The target is the bacterial UPF0235 protein X474_01765.

Target sequence: MLELKPSADGVSFAVKVTPRASKDSLNGVVEGVLKIRLNAPPVDGAANKALVRFLAKTLNTSKSRVKIISGEKSRQKRIKVSGITPEEVKKGLGV

Starting nanobody sequence, numbered consecutively rather than by an antibody scheme: QVQLQESGGGLVQPGGSLRLSCAASGRILSYFRVGWFRQAPGKGREFVASIVGDDDDTDYTDSVKGRFTISRDNAKNTMYLQMNNLKPEDTATYYCARIKPGARDYSSSNADHWGQGTQVTVSS

Backbone model:
Amino acid sequence: MLELKPSADGVSFAVKVTPRASKDSLNGVVEGVLKIRLNAPPVDGAANKALVRFLAKTLNTSKSRVKIISGEKSRQKRIKVSGITPEEVKKGLGV
Amino acid sequence: QVQLQESGGGLVQPGGSLRLSCAASGRILSYFRVGWFRQAPGKGREFVASIVGDDDDTDYTDSVKGRFTISRDNAKNTMYLQMNNLKPEDTATYYCARIKPGARDYSSSNADHWGQGTQVTVSS
Repeated sequence: MLELKPSADGVSFAVKVTPRASKDSLNGVVEGVLKIRLNAPPVDGAANKALVRFLAKTLNTSKSRVKIISGEKSRQKRIKVSGITPEEVKKGLGV
Repeated sequence: QVQLQESGGGLVQPGGSLRLSCAASGRILSYFRVGWFRQAPGKGREFVASIVGDDDDTDYTDSVKGRFTISRDNAKNTMYLQMNNLKPEDTATYYCARIKPGARDYSSSNADHWGQGTQVTVSS
């Protein structure tokens, strides 16, 4: 089950990113961490942009409300989404 | 408190065009996916088009693809629906609404902050 942490104005959670996929997709939850495949090269800037864009699209919100708050250079990252509830995140991500 | 207000409806002949506007207050257009729905008499509200983000990520229902274009103007805090090659089956009240962040489809139960609606009538 995805571990969701409420924060001041939103929700944070951990993701693990696999780049060089044929398409962007959710790939389930393992040990509280959301696995995501991205159609992006394995360079930090490109993969990070693709991650933010994919999550914003999936959760029906603008990219400005999705931030990587830790792990920018790591495949495992912590994401914060502002103005959203844990229930909305679970529903939007299908978890 | 009204956050979305539609305008631009009217009577038009088949093949004609109209541009609908959805004026927003606050940050609803800049933060969330927003879309157009329509309701023909005796029917439920059905999804037409949506837009989100600075990239203008858009979706359309199949019956309007190639004919309708959704857009937005951040400076005017306004969303638009350009409707070309209008057909009698496009006759409906058109609403703008926010798509809920947790939505996984475009059913009307996944939308909120509905505007008041604007009538589009396509008739000879």

All structures here are computed models of target and binder together, and all binding outcomes are predictions rather than measurements.

## Step 1: Position 102

Leucine in place of Gly102, in the binder's CDR3, is predicted to destabilize the complex severely. The glycine only grazes Glu88, Lys91 and Gly92 on a target helix. With leucine, the model finds no reliable binding arrangement, so there are no new contacts to inspect. A branched, nonpolar side chain may fit poorly beside this charged surface. The starting design remains the best so far.

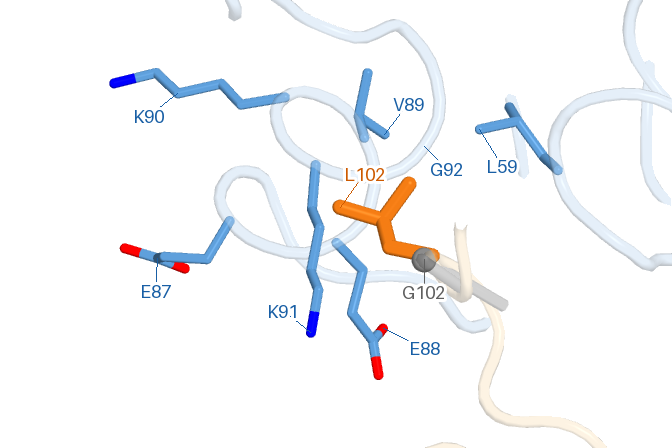
Leucine in place of Gly102, overlaid on the earlier pose near Glu88, Lys91 and Gly92, with the old side chain gray, the new one orange and target residues blue. Here and below, any dashes link polar atoms that lie close in one sampled model; the text follows the consensus of the predictions, so the two can differ.

## Step 2: Positions 55 and 104

Tyrosines in place of both Asp55 and Arg104 are strongly disfavored by the calculation. Asp55, in CDR2, forms a salt bridge with the target's Lys63, while Arg104, in CDR3, lies against its Lys91, Gly92 and Gly94. Tyrosine carries neither charge and cannot make that bridge. The variant has no dependable pose, and either change could be responsible. Both are dropped.

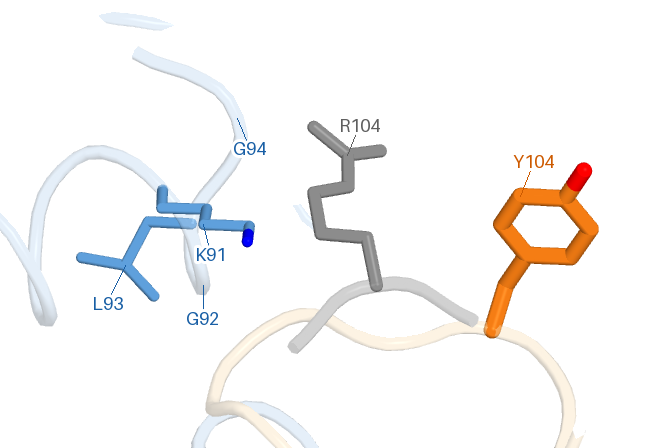
Tyrosine in place of Arg104, near the target's Lys91, Gly92 and Gly94.

## Step 3: Positions 31 and 32

With leucine in place of Tyr31 and tyrosine in place of Phe32, both in CDR1, the predicted effect is negative. Leu31 keeps the backbone hydrogen bonds to the target's Thr61 and Ser62 and still rests on Arg65, which Tyr32 now also contacts. Elsewhere, the binder's Gly102 gains a backbone bond to target Leu59, but Arg33 and Lys100 lose their backbone bonds to target Asn60, and Pro101 leaves target Glu88. The weaker hold on Asn60 may outweigh the gains. Neither change is kept.

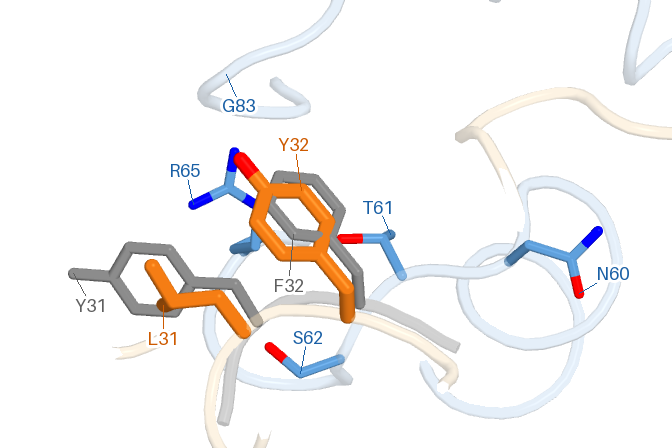
Leucine in place of Tyr31 and tyrosine in place of Phe32, near the target's Asn60, Thr61, Ser62 and Arg65.

## Step 4: Positions 102 and 104

Arginine in place of Gly102, together with lysine in place of Arg104, is computed to be highly unfavorable. Both original residues face the target's Lys91 and Gly92, and no credible complex emerges once they are replaced. Arg102 would bring positive charge near Lys91, while Lys104 keeps its charge but lacks arginine's flat guanidinium group. Either could matter, and the pair is discarded.

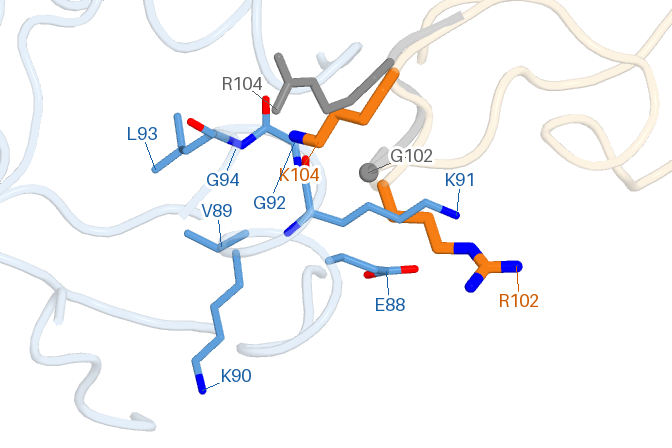
Arginine in place of Gly102 and lysine in place of Arg104, overlaid on the earlier pose near the target's Glu88, Lys91, Gly92 and Gly94.

## Step 5: Position 32

Isoleucine in place of Phe32 is predicted to destabilize the complex. The phenylalanine only brushes the target's Asn60, Thr61 and Gly83, and the isoleucine only brushes Arg65. Although the binder's Asp54 gains contacts with target Ser62 and Lys63, Tyr31 loses its backbone bond to Thr61, and Arg33 and Lys100 lose theirs to Asn60. Position 32 therefore seems to act indirectly, perhaps by shaping CDR1. Phenylalanine stays.

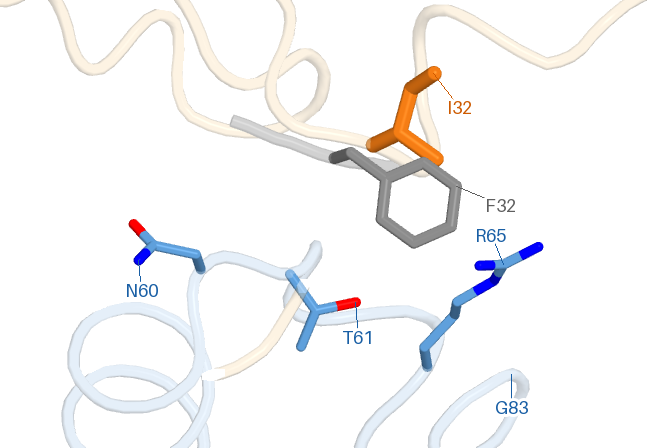
Isoleucine in place of Phe32, near the target's Asn60, Thr61, Arg65 and Gly83.

## Step 6: Positions 100 and 102

Serine in place of Lys100 and arginine in place of Gly102 are predicted to be very damaging together. Lys100 bonds to the target's Asn60 through its backbone, which serine could in principle do too. The model cannot place this variant with confidence. Arg102, shared with step 4, is a suspect, but it has not been tested alone. Both changes are set aside.

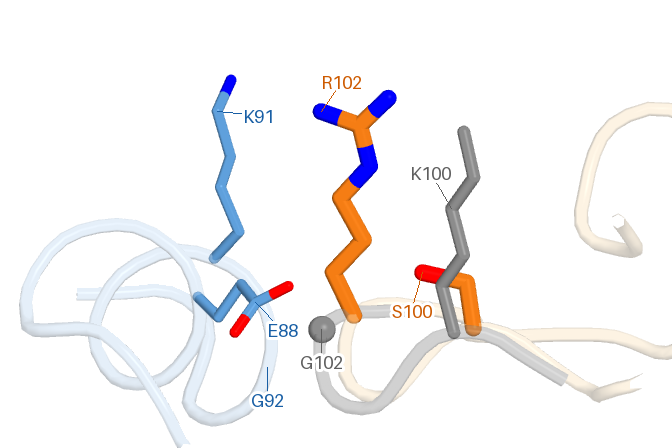
Serine in place of Lys100 and arginine in place of Gly102, with the target's Glu88, Lys91 and Gly92.

## Step 7: Positions 57 and 102

The calculation disfavors proline in place of Asp57 combined with serine in place of Gly102. Asp57, in CDR2, forms a salt bridge with the target's Lys57, whereas proline makes no lasting contact. Ser102 settles against target Lys91. The bridge from Asp55 to target Lys63 and the backbone bond from Tyr31 to target Ser62 also disappear, despite some new packing nearby. Lost charge pairing in CDR2 is a plausible cause. Neither change is retained.

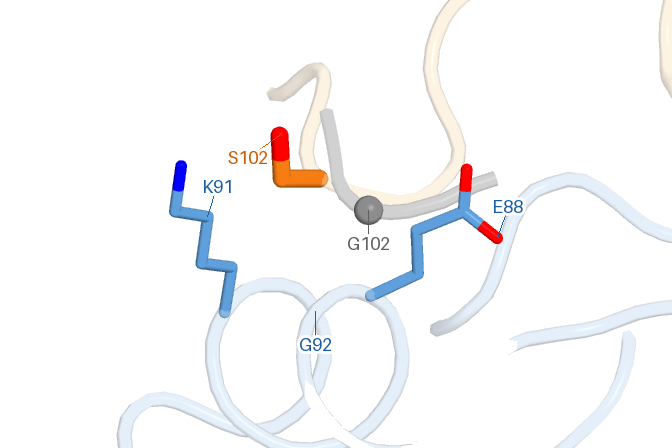
Serine in place of Gly102, near the target's Glu88, Lys91 and Gly92.

## Step 8: Positions 99 and 104

For leucine in place of Ile99 and lysine in place of Arg104, the predicted effect is strongly negative. In CDR3, Ile99 rests on the target's Asn60 and Arg104 on the stretch from Lys91 to Gly94. Both changes look conservative, yet no trustworthy pose remains. Side-chain shape may matter at one or both sites, beyond hydrophobicity and charge. The starting design stands.

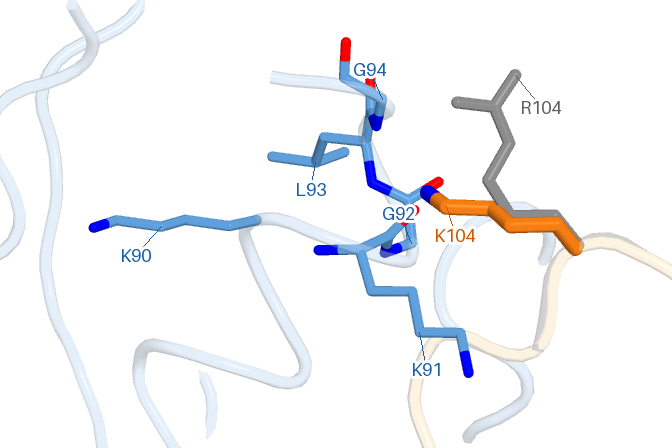
Lysine in place of Arg104, overlaid on the earlier pose near the target's Lys91, Gly92 and Gly94.

## Step 9: Positions 31 and 102

Leucine in place of Tyr31, paired with glutamate in place of Gly102, is computed to be unfavorable. Leu31 retains its contacts with the target's Thr61 and Arg65 but loses the backbone bond to Ser62. Glu102 lies against target Lys91 and Glu88, gaining contact while approaching the like charge of Glu88. The lost bond and the repulsion are both possible costs, and the pair is not adopted.

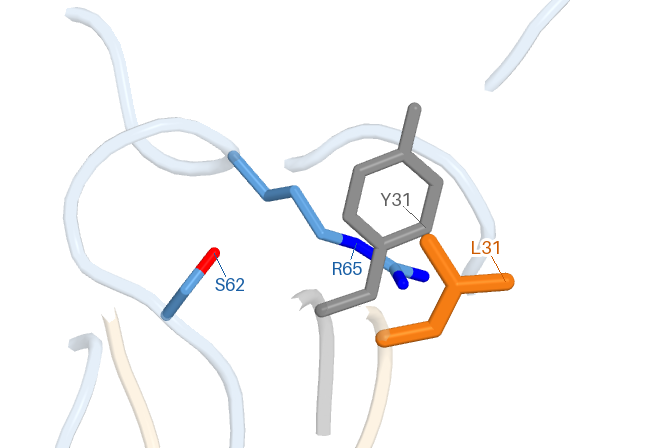
Leucine in place of Tyr31, near the target's Ser62 and Arg65.

## Step 10: Position 31

Methionine in place of Tyr31 is disfavored by the calculation. Like leucine in step 9, it keeps the contacts with the target's Thr61 and Arg65 and gives up the backbone bond to Ser62. As the only change, it shows that a side chain can influence a bond made by the main chain. A nonpolar group also offers little to the charge of Arg65. Tyrosine stays.

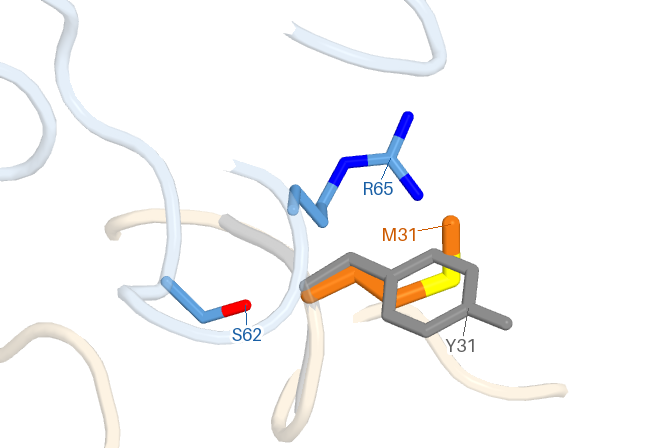
Methionine in place of Tyr31, near the target's Ser62 and Arg65.

## Step 11: Positions 57 and 104

Tyrosine in place of Asp57, along with lysine in place of Arg104, is predicted to destabilize the complex greatly. The first removes the acid that pairs with the target's Lys57, and the second alters the side chain lying over target Gly92. The binding arrangement becomes uncertain, as in the other variants carrying Lys104, although each has a second change. Both are dropped.

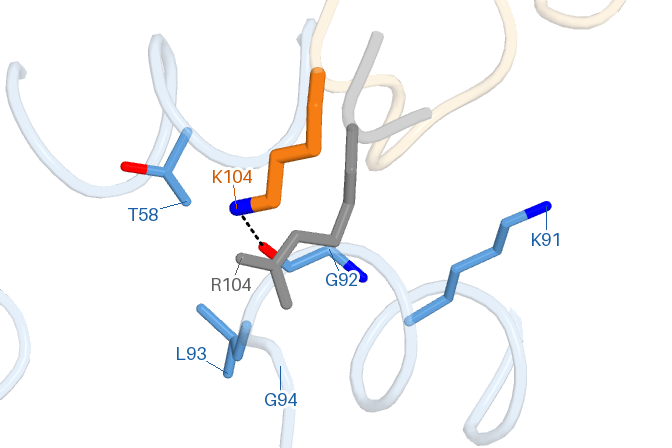
Lysine in place of Arg104, near the target's Lys91, Gly92 and Gly94.

## Step 12: Positions 31 and 52

Aspartate in place of Tyr31 and leucine in place of Val52 are together predicted to stabilize the complex. Asp31 preserves the backbone bonds to the target's Thr61 and Ser62 and adds a salt bridge with Arg65. In CDR2, Val52 touches target Thr61, while the longer leucine reaches Lys57 and Asn60. The binder's Asp54 also engages target Ser62 and Lys63, though Lys100 loses its bond to Asn60. Charge pairing and fuller packing may both contribute. This becomes the best design so far.

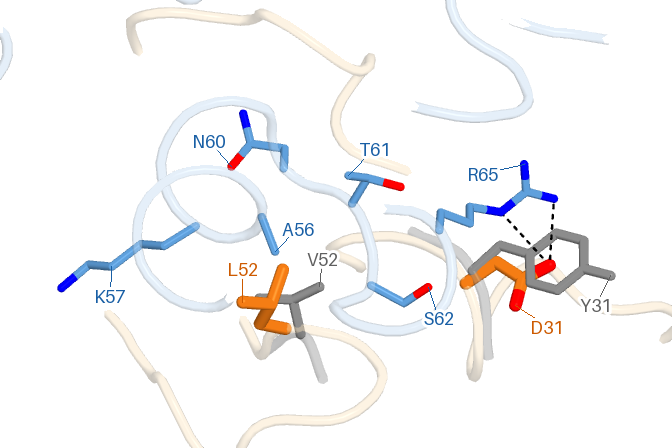
Aspartate in place of Tyr31 and leucine in place of Val52, near the target's Lys57, Asn60, Thr61, Ser62 and Arg65.

## Step 13: Positions 99 and 102

Leucines in place of Ile99 and Gly102 are computed to be very unfavorable. In the best design so far, Ile99 just grazes the target's Asn60, and Gly102 makes backbone hydrogen bonds with its Leu59 and Gly92. The variant cannot be positioned reliably. Leu102 has this effect alone in step 1, so it may suffice here. Neither change is kept.

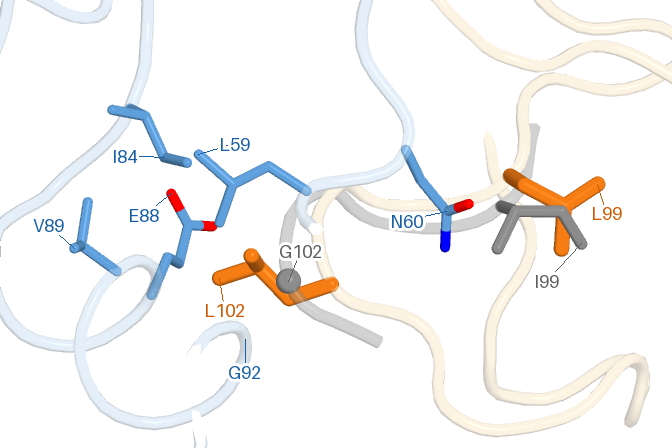
Leucines in place of Ile99 and Gly102, near the target's Leu59, Asn60, Glu88 and Gly92.

## Step 14: Positions 31 and 102

Glycine in place of Asp31 and serine in place of Gly102 are predicted to be tolerated, with essentially no net effect. Gly31 keeps the backbone bonds to the target's Thr61 and Ser62 but loses Arg65, which the binder's Phe32 now contacts. Ser102 exchanges glycine's backbone bonds for packing on target Glu88 and Lys91. Ile99 and Lys100 regain their hold on target Asn60, while Arg104 and Asn110 release target Lys91. Gains and losses appear to cancel, and the step 12 design is retained.

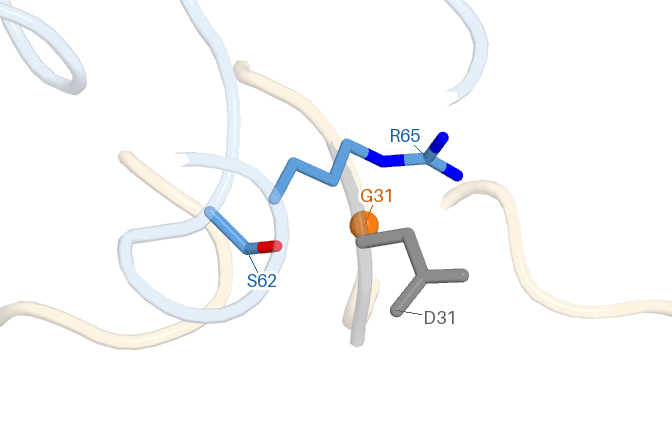
Glycine in place of Asp31, near the target's Ser62 and Arg65.

## Step 15: Positions 99 and 103

Arginine in place of Ile99, with glutamine in place of Ala103, has a strongly negative predicted effect. Both CDR3 positions adjoin the target's Asn60, Ile99 touching it lightly and Ala103 bonding through its backbone. No convincing pose is found. Longer side chains might crowd Asn60, and arginine adds positive charge near a basic surface. The pair is discarded.

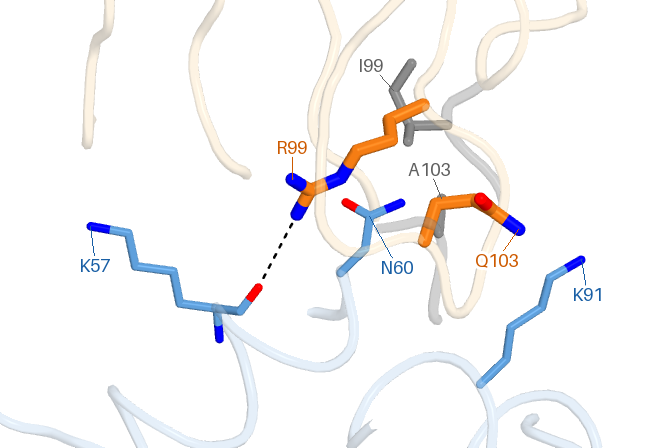
Arginine in place of Ile99 and glutamine in place of Ala103, near the target's Lys57, Asn60 and Lys91.

## Step 16: Positions 34 and 102

Threonine in place of Val34 and glutamate in place of Gly102 are predicted to be advantageous together. Neither residue at CDR1 position 34 makes sustained contact with the target. Glu102 trades glycine's backbone bonds for packing on target Glu88 and Lys91, despite sharing the charge of Glu88. The backbones of Lys100 and Pro101 now bond to target Asn60, and Arg104 settles on target Gly92. In CDR2, Leu52, Asp54 and Asp55 lose contacts with target Lys57, Ser64 and Arg53, respectively.

A better-seated CDR3 may explain the gain. Glu102 also appears in the disfavored step 9, so its value may depend on the accompanying residues. Both changes enter the best design so far.

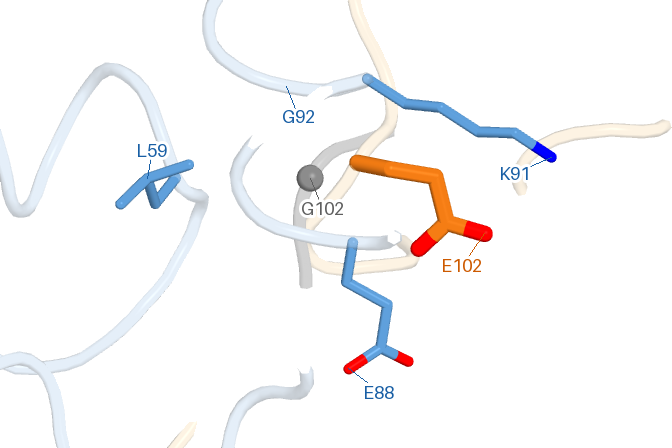
Glutamate in place of Gly102, near the target's Leu59, Glu88, Lys91 and Gly92.

## Step 17: Positions 31 and 33

The calculation heavily disfavors tyrosine in place of Asp31 together with valine in place of Arg33. Asp31 pairs with the target's Arg65, and Arg33 hydrogen-bonds to its Asn60 and the backbone of its Lys57. The variant has no well-defined pose. Because tyrosine at 31 supports a complex in the starting design, losing arginine's reach and bonding groups is the likelier cause, though that change is not isolated. Both are dropped.

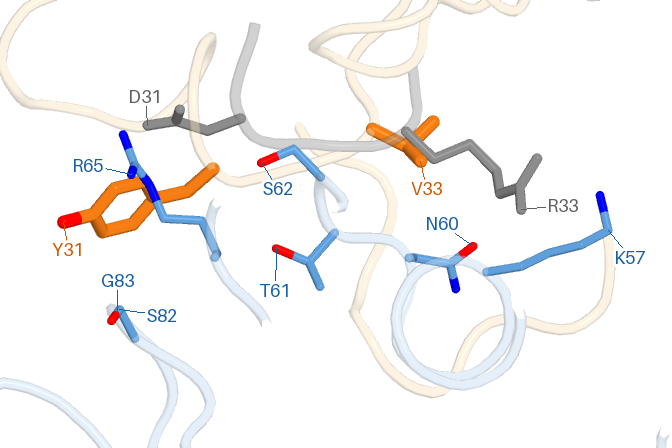
Tyrosine in place of Asp31 and valine in place of Arg33, near the target's Lys57, Asn60, Thr61, Ser62 and Arg65.

## Step 18: Positions 32 and 52

Serine in place of Phe32 and arginine in place of Leu52 are predicted to be severely damaging. Phe32 lightly touches the target's Asn60, Thr61 and Arg65, and Leu52 rests on Thr61. The model no longer settles on a binding arrangement. Serine removes a ring that may support CDR1, while arginine brings positive charge toward target Arg53 and Lys57. The step 16 design stands.

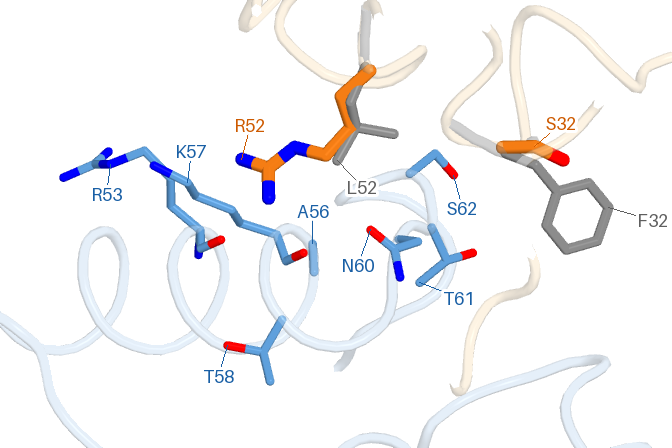
Serine in place of Phe32 and arginine in place of Leu52, overlaid on the earlier pose near the target's Arg53, Lys57, Asn60 and Thr61.

## Step 19: Position 32

Histidine in place of Phe32 is computed to be favorable. It grazes the same target residues, Asn60, Thr61 and Arg65, so its own contacts do not explain the gain. The differences lie in CDR2: Leu52 returns to target Lys57, Asp54 bonds to the backbone of target Ser64, and Asp55 forms a salt bridge with target Arg53. A smaller, more polar ring may let the loops sit better. The change is kept.

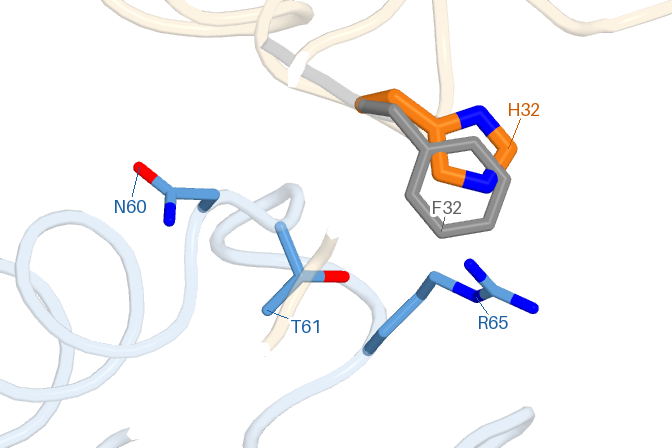
Histidine in place of Phe32, near the target's Asn60, Thr61 and Arg65.

## What the target asks of a binder

The step 19 design is the best overall. It carries Asp31, His32, Thr34, Leu52 and Glu102, and its confidently modeled complex is predicted to be far more favorable than the starting one.

Final sequence: QVQLQESGGGLVQPGGSLRLSCAASGRILSDHRTGWFRQAPGKGREFVASILGDDDDTDYTDSVKGRFTISRDNAKNTMYLQMNNLKPEDTATYYCARIKPEARDYSSSNADHWGQGTQVTVSS

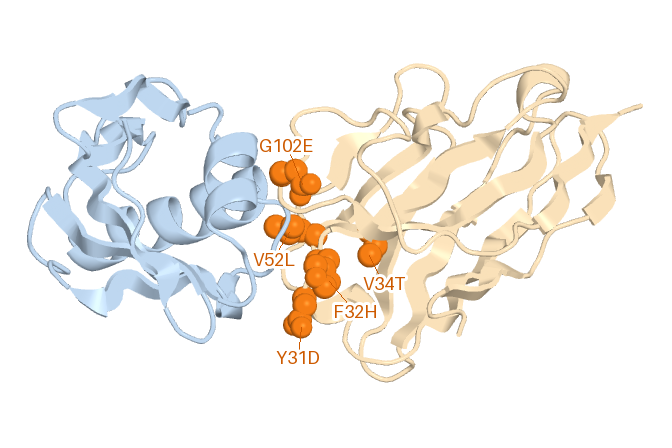
The whole final complex, with the target pale blue, the binder pale orange and the side chains that differ from the start as orange spheres.

The predictions favor a binder centered on the target loop of Asn60, Thr61 and Ser62. Arg33 and Ile99 lie against Asn60, with hydrogen bonds from Arg33 and the backbones of Lys100, Pro101 and Ala103. The backbone at position 31 holds Thr61 and Ser62. Aspartate suits that position beside target Arg65, although their salt bridge is absent from the final model and glycine is tolerated in one combination. Histidine is the preferred residue at 32.

Along the neighboring basic helices, the calculation favors an acidic CDR2. Asp55 pairs with target Arg53 and Lys63, Asp57 pairs with target Lys57, and Asp54 bonds to the target backbone at Lys63 and Ser64. Among them, nonpolar Leu52 covers target Ala56, Lys57, Asn60 and Thr61. In CDR3, Pro101 rests on target Ile84 and Glu88, and Arg104 on target Gly92. Position 102 can accommodate glycine, serine or glutamate, depending on context.

The clearest predicted liabilities, each tested alone, are leucine at 102, methionine at 31 and isoleucine at 32. Paired changes also argue, less conclusively, against leucine at 31, against arginine at 52, 99 or 102, and against replacing Arg33, Asp55, Asp57, Ile99 or Arg104.